# Fitting a Nanobody to a Helix of C8orf38

A tryptophan sits on a helix of the mitochondrial UPF0551 protein C8orf38 from Lygus hesperus, with a methionine one turn away and charged side chains around it. This patch is our target, and the binder is a nanobody.

Target sequence: MILLRNFHLVPSRTCRSFSARSSPSPADYCINLVKQYDYENFLCTLLLPGNLRRAAFCIRAFNIEVSLIGDKITEENIGLMRYKWWNEALGGIYNEKSALKHPVVLELNKVIKEHKLLKRQFTRLITARSNSIPKTGFKTMTDMEAYAEESTSPVYYLILQAAGTNVLNVPTYL

Starting nanobody: EVQLVESGGGLVQAGGSLRLSCVASGIDLEEDIDAWYRQPPGNERDWVATIWNKKTKYADSVKGRFTVSRDNAKNTLYLQMNSLEPEDTATYYCWDDFGDIWGQGTLVTVSS

Backbone model:
Amino acid sequence: MILLRNFHLVPSRTCRSFSARSSPSPADYCINLVKQYDYENFLCTLLLPGNLRRAAFCIRAFNIEVSLIGDKITEENIGLMRYKWWNEALGGIYNEKSALKHPVVLELNKVIKEHKLLKRQFTRLITARSNSIPKTGFKTMTDMEAYAEESTSPVYYLILQAAGTNVLNVPTYL
Amino acid sequence: EVQLVESGGGLVQAGGSLRLSCVASGIDLEEDIDAWYRQPPGNERDWVATIWNKKTKYADSVKGRFTVSRDNAKNTLYLQMNSLEPEDTATYYCWDDFGDIWGQGTLVTVSS
């Protein structure tokens, strides 16, 4: 797992120990993306139970893909088109018409259906970032607080929804 | 292997036309965002055109003269360049968003 531990020393997206021609599964793609861009949450997510862990990696990978649009795009028109792309990808999933081969989209399609995740929370993550193009400053504390809420809270709401809020399902009968 | 290969560049006189092709392998262009960029000699790489589905956008310097299109059956991105000017002289690159991958480029030279 060397390439998953040190992105600065191993720029390839493929692991050394297997064929360089193999593409990672959608689930592995999501794990690698979280490990590369959000290592602290990668470690925390490993502690979750298996089914919830898969969902959490997928949700966090989606958030990373959307968050990186503003950081990596020098052309505003391409950035806006990427946000529209993600909105239409979500629309395809929720309308059961997804044919996209993007690994995060493939994984989302499974995770959303299994856990009945709310589309609105994914849309909030996209809108929070698309509304920030091209400006980077906040005029008021209220604007900064709104951005922080809309760019962060939907991730936690989706993960809690995937858990079914079942942290309260400790047996209370008997 | 994911790969983009440009072709169709060459020498053309001002007012002429060229059609560039970008063939993708190892990745499907359908439903993805694809773009053409160009790098004039001694200058930085500039955005030219973008396509997603049937939606297109163009740099002001090429609007009305260049047309981007995609043939999903051939997994190929095209750039039709008409009314070429000497200022269009550059190496042209195709780019795919999902793969974050560039082609090797094809040189277009427009002579007076």

All structures and binding outcomes here are computed, and none has been checked by experiment. Numbering runs sequentially along each chain and follows no antibody scheme. Every substitution is made in the binder's working design, which is replaced only when a mutant is predicted to improve on it.

## The loops around target Trp85 and Arg82

Asp32Lys changes a CDR1 residue that grazes target Trp85, while Trp52Phe shrinks a CDR2 ring lying against target Met81, Lys84, Trp85 and Glu88. True or false: this mutant binds less tightly than the working design?

Prediction: true. No reliable binding arrangement emerges, and either the charge reversal or the smaller ring could be responsible.

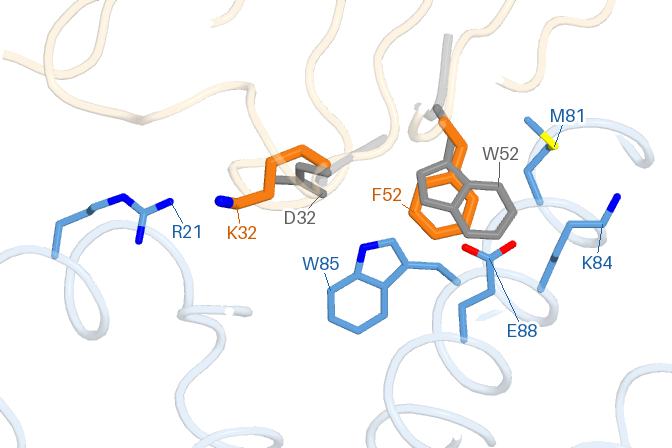
Trp52Phe and Asp32Lys, with old side chains gray, new ones orange, and target residues, including Met81 and Trp85, blue. Dashes in these pictures mark polar contacts in a single prediction; the text follows the consensus of the predictions, so the two can differ.

In CDR3, binder Asp97 forms a salt bridge with target Arg82. Would Asp97Gly be worth keeping?

Prediction: no, binding declines. The complex becomes uncertain, probably because glycine removes the charge pair and loosens the loop.

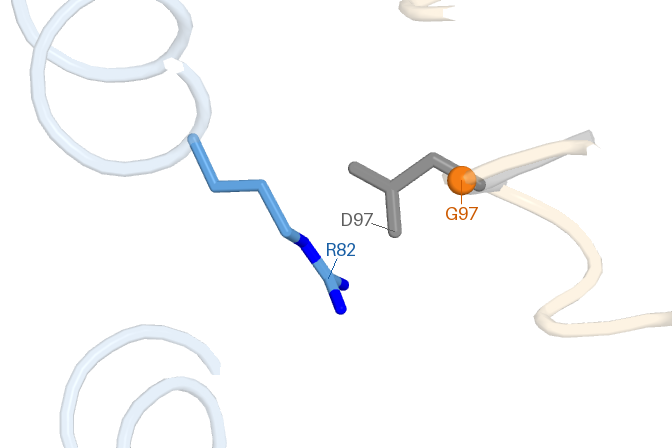
Asp97Gly beside target Arg82.

Trp52Asp puts an acid in place of the ring covering target Met81, Lys84, Trp85 and Glu88. Is it enhancing, neutral or detrimental?

Prediction: detrimental. The binder has no dependable placement. Aspartate likely covers the nonpolar surface poorly and may repel target Glu88.

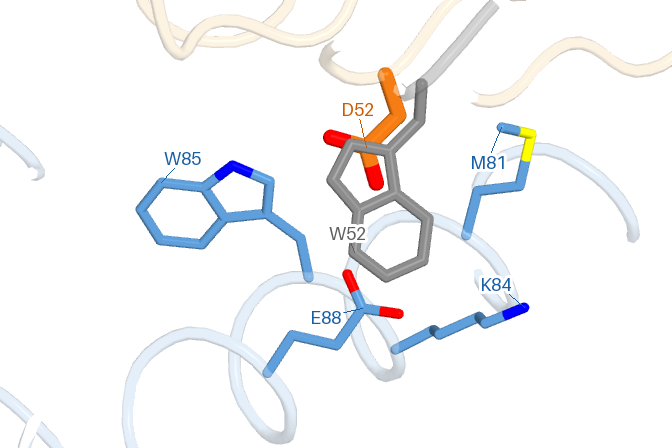
Trp52Asp with target Met81, Lys84, Trp85 and Glu88.

Trp52Phe returns at that same patch, now with Glu30Asp at a position lacking steady contact. What happens to binding?

Prediction: it weakens. Both substitutions are conservative, yet the docking is uncertain, leaving no contacts to explain the loss.

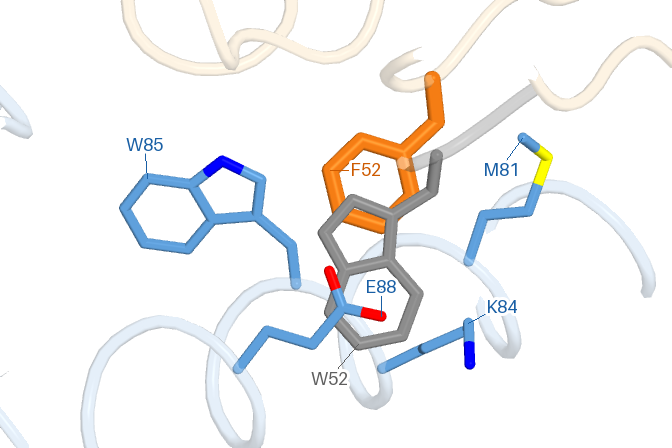
Trp52Phe with target Met81, Lys84, Trp85 and Glu88.

## CDR2 and the target's Met81–Glu88 stretch

Asp32Asn neutralizes the residue grazing target Trp85, and Lys55Tyr replaces a lysine salt-bridged to target Glu88. True or false: this mutant binds less tightly?

Prediction: false; it binds more tightly and becomes the working design. The binder shifts, and its Tyr55 lies against target Met81, Lys84 and Glu88, hydrogen-bonding to the glutamate. Binder Asn32 makes no steady contact, so tyrosine's mix of ring and hydroxyl is the likelier cause, though the pair is not separated.

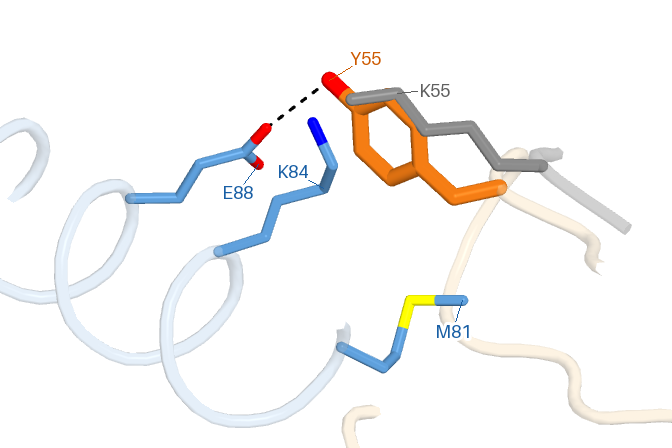
Lys55Tyr with target Met81, Lys84 and Glu88.

Binder Thr50 now touches target Ile78 and Met81. Would Thr50Lys be worth keeping together with Tyr55Glu, which replaces the ring bonded to target Glu88?

Prediction: no, binding declines sharply. No convincing complex forms. A charge against nonpolar residues and an acid beside another acid are both plausible causes.

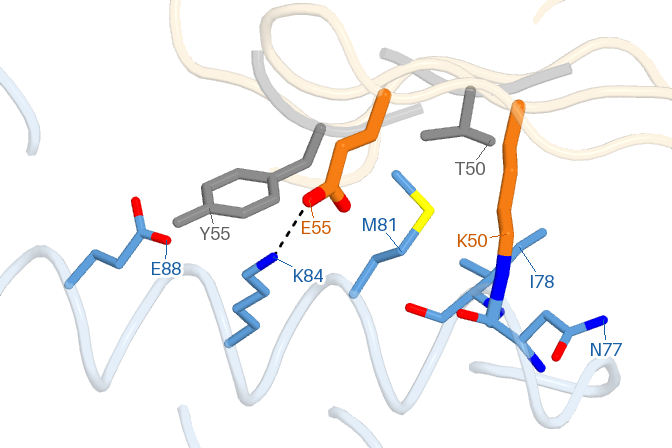
Thr50Lys and Tyr55Glu with target Ile78, Met81 and Glu88.

Binder Ile33 nestles among target Met81, Arg82 and Trp85, sharing the methionine and tryptophan with binder Trp52. How would you classify Ile33Tyr plus Trp52Asp?

Prediction: strongly detrimental. The binder's position is unresolved. Trp52Asp is already unfavorable alone, so any crowding from the tyrosine remains conjecture.

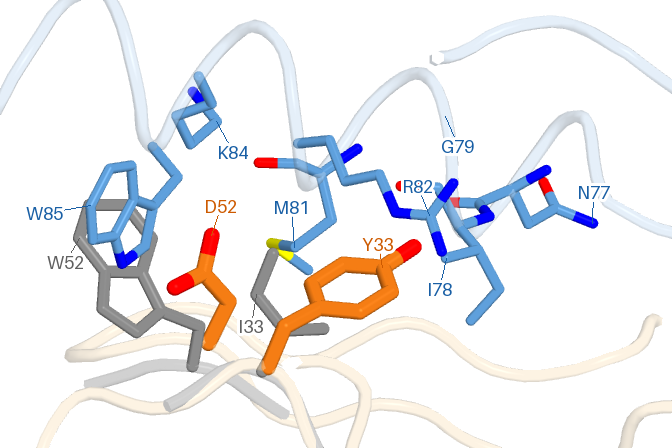
Trp52Asp and Ile33Tyr, overlaid on the earlier design's pose, with target Met81, Arg82 and Trp85.

## CDR1, CDR3 and the rim of the site

Binder Glu31 touches target Leu100 and hydrogen-bonds to the backbone of target Lys101, while its own backbone bonds to target Trp85. What happens with Glu31Phe?

Prediction: binding is roughly unchanged, so Glu31 stays. The binder shifts, keeping the backbone bond while the ring meets target Ala99 and Leu100. New packing may offset the lost bond to Lys101.

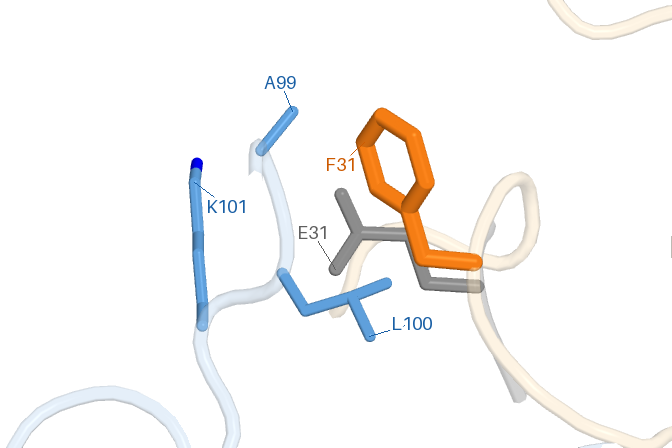
Glu31Phe with target Ala99, Leu100 and Lys101.

Binder Phe98 rests against target Thr14 and His102, while binder Gly99 has no steady partner. True or false: Phe98Tyr with Gly99Tyr loosens binding?

Prediction: false; binding is about equal, and neither is kept. Binder Tyr98 meets target His102 and Pro103, and binder Tyr99 only brushes target Phe18, apparently adding little.

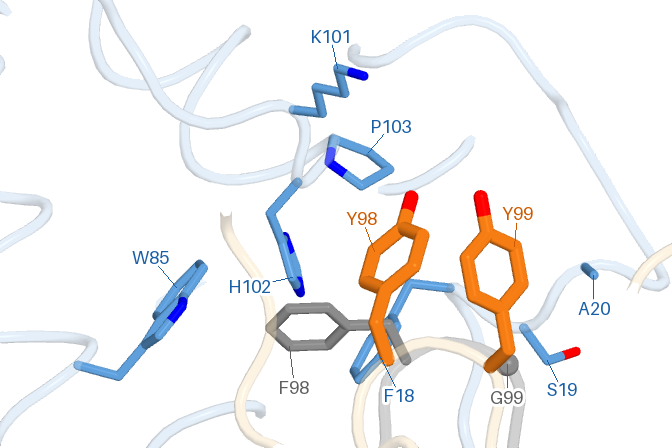
Phe98Tyr and Gly99Tyr with target Phe18, His102 and Pro103.

Trp52Leu removes the ring over target Met81 and Trp85, and Phe98Leu removes the one against target Thr14 and His102. Is the pair worth adopting?

Prediction: no, binding falls steeply. No trustworthy arrangement remains. Leucine may be a poor stand-in for a flat ring at binder position 52, but the two effects cannot be separated.

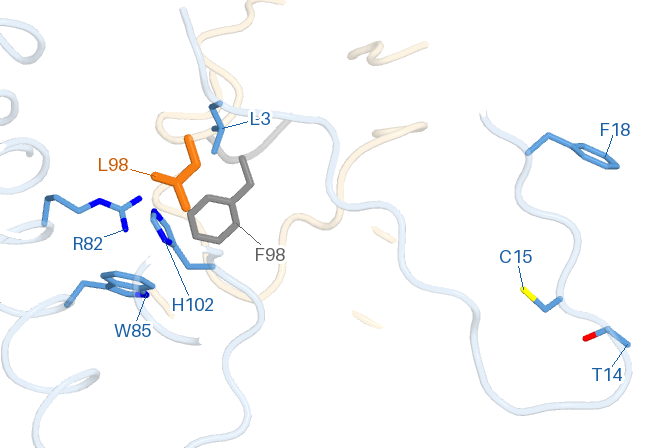
Phe98Leu with target Thr14, Phe18 and His102.

Asp97Leu swaps the salt-bridge partner of target Arg82 for a nonpolar residue of similar shape. Enhancing, neutral or detrimental?

Prediction: strongly detrimental. The docking is again unreliable. With both glycine and leucine faring poorly, the negative charge is probably what matters.

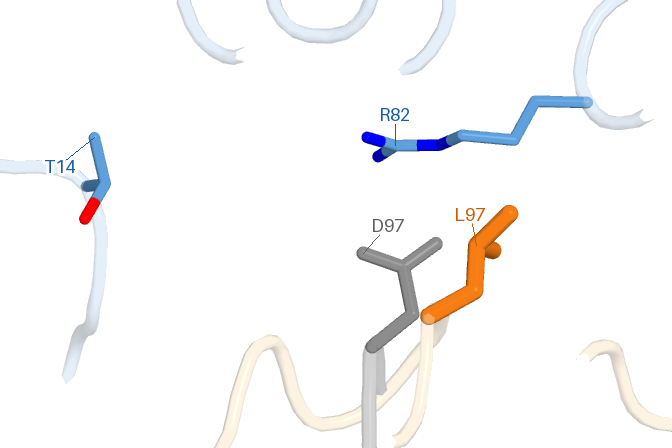
Asp97Leu with target Thr14 and Arg82.

## The surface around target Ile78 and Met81

Ile33Leu moves a methyl branch on the side chain touching target Met81, Arg82 and Trp85. What happens to binding?

Prediction: it gets much weaker. The binder finds no clear seat, suggesting that this spot needs isoleucine's shape as well as its hydrophobicity.

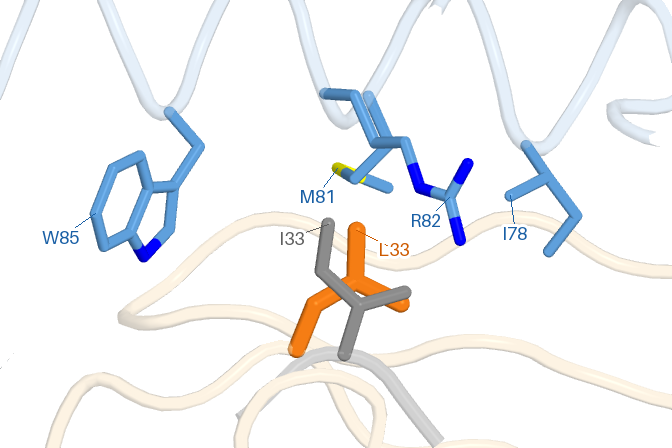
Ile33Leu with target Ile78, Met81, Arg82 and Trp85.

Thr50Tyr enlarges the residue against target Ile78 and Met81, while Phe98Val shrinks the one against target Thr14 and His102. True or false: this mutant binds less tightly?

Prediction: true, by a wide margin. The complex is poorly defined. Tyrosine may be too bulky here, although the valine could contribute.

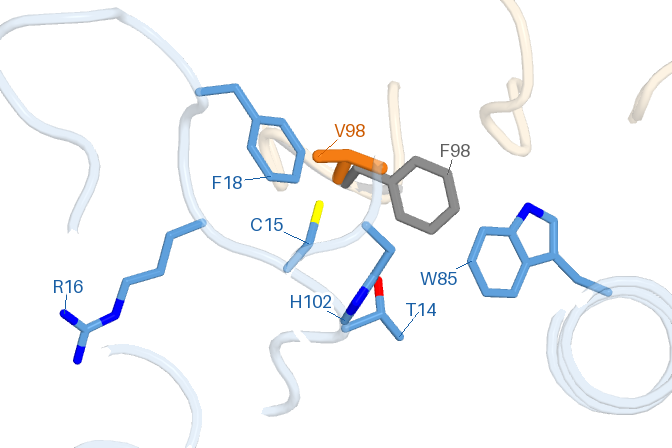
Phe98Val, overlaid on the earlier design's pose, with target Thr14, Phe18 and His102.

Thr50Asn offers an amide beside target Ile78 and Met81, and Asn53Arg lengthens a residue with no steady contact. Are they worth keeping?

Prediction: yes, binding improves, and both join the working design. Binder Asn50 retains threonine's contacts and hydrogen-bonds to the backbone of target Asn77. Binder Arg53 forms a salt bridge with target Glu88. Either could explain the gain, which comes despite binder Tyr55 losing touch with target Met81.

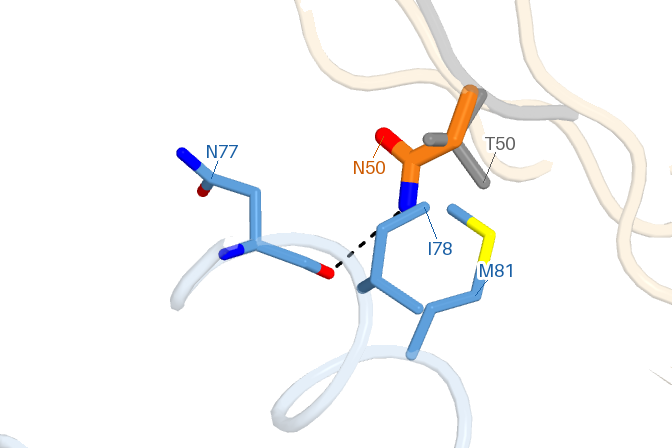
Thr50Asn with target Asn77, Ile78 and Met81.

Binder Tyr55 still lies against target Lys84 and hydrogen-bonds to target Glu88. How would you classify Tyr55Ala?

Prediction: detrimental. Alanine merely grazes target Met81, and binder Asn50 loses its bond to target Asn77. The tyrosine seems to steady CDR2 as well as supplying contacts.

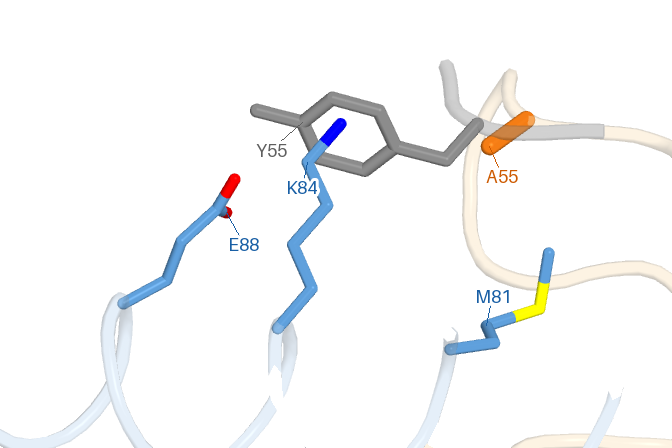
Tyr55Ala with target Met81, Lys84 and Glu88.

Binder Trp52 still covers target Met81, Lys84, Trp85 and Glu88. What happens with Trp52Phe alone?

Prediction: binding improves, and the substitution is kept. Phenylalanine reaches the same residues, and binder Tyr55 regains target Met81, perhaps because the smaller ring leaves it room. The earlier losses with Trp52Phe may reflect either the accompanying substitutions or the different CDR2 neighbors.

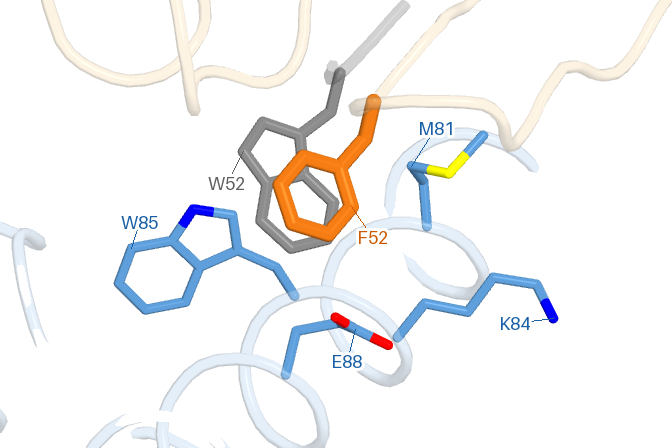
Trp52Phe with target Met81, Lys84, Trp85 and Glu88.

## CDR3 and the target's basic residues

Ile33Leu again alters the contact with target Met81, Arg82 and Trp85, now alongside Asp100Lys, at a residue skimming target Arg13 and Ser17. True or false: this mutant binds less tightly?

Prediction: true, far less tightly. Binder Leu33 trades target Trp85 for Ile78, and binder Lys100 sits near the like-charged target Arg82. Binder Trp47 loses target Glu75 and Ile78, and binder Trp95 also loses Ile78. Disturbed packing and repulsion may both contribute.

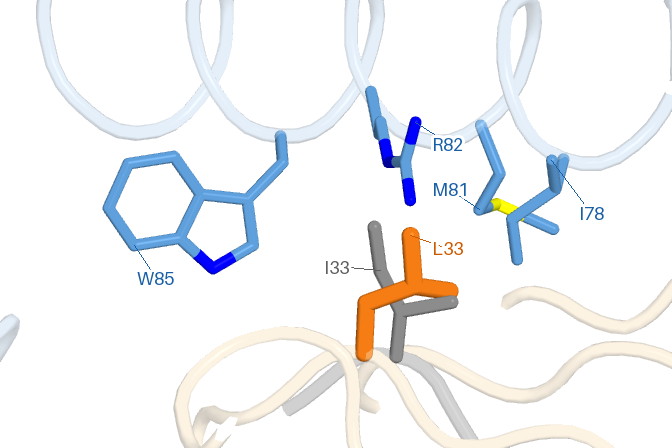
Ile33Leu with target Ile78, Met81, Arg82 and Trp85.

Binder Phe98 now makes only glancing contact with target Arg16, Ser17 and His102. Would Phe98Lys be worth keeping?

Prediction: yes, binding improves, and the lysine is carried forward. It only brushes target Lys101, so the contacts do not explain the gain.

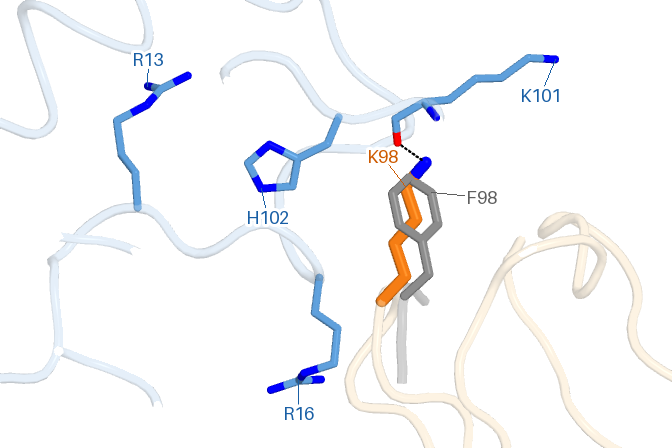
Phe98Lys with target Arg13, Arg16, Lys101 and His102.

## The whole interface

The best design carries Asp32Asn, Thr50Asn, Trp52Phe, Asn53Arg, Lys55Tyr and Phe98Lys. Its interface is modelled with confidence, and its predicted binding is far better than the starting nanobody's.

Final sequence: EVQLVESGGGLVQAGGSLRLSCVASGIDLEENIDAWYRQPPGNERDWVANIFRKYTKYADSVKGRFTVSRDNAKNTLYLQMNSLEPEDTATYYCWDDKGDIWGQGTLVTVSS

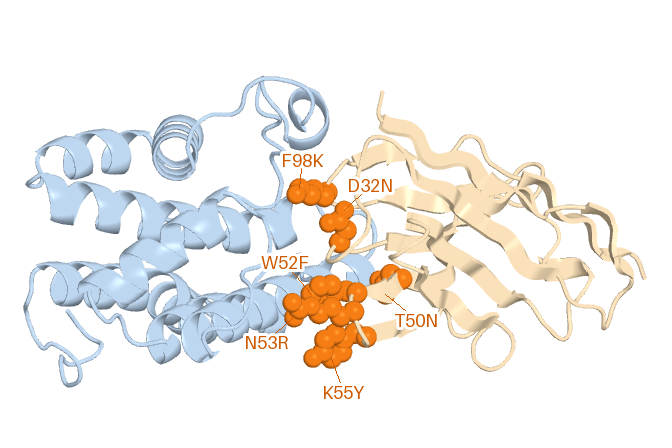
The final complex, with the target pale blue, the binder pale orange, and side chains that differ from the start as orange spheres.

The predictions favor closely fitted nonpolar cover for target Met81 and Trp85: isoleucine at binder position 33 and an aromatic ring at 52, preferably phenylalanine in the final loop. Binder Trp47 and Trp95 cover target Ile78, though neither is varied.

Around that core, they favor matched polar partners. Binder Asp97 pairs with target Arg82, binder Tyr55 and Arg53 engage target Glu88, and binder Asn50 reaches the backbone of target Asn77. Binder positions 31 and 98 allow more variety, with lysine preferred at 98.

They argue against leucine at binder position 33, aspartate at 52, trimming Tyr55 to alanine and removing the acid at 97. Judging only from paired substitutions, they also discourage lysine or tyrosine at 50, leucine at 52, and like charges facing target Glu88 or Arg82.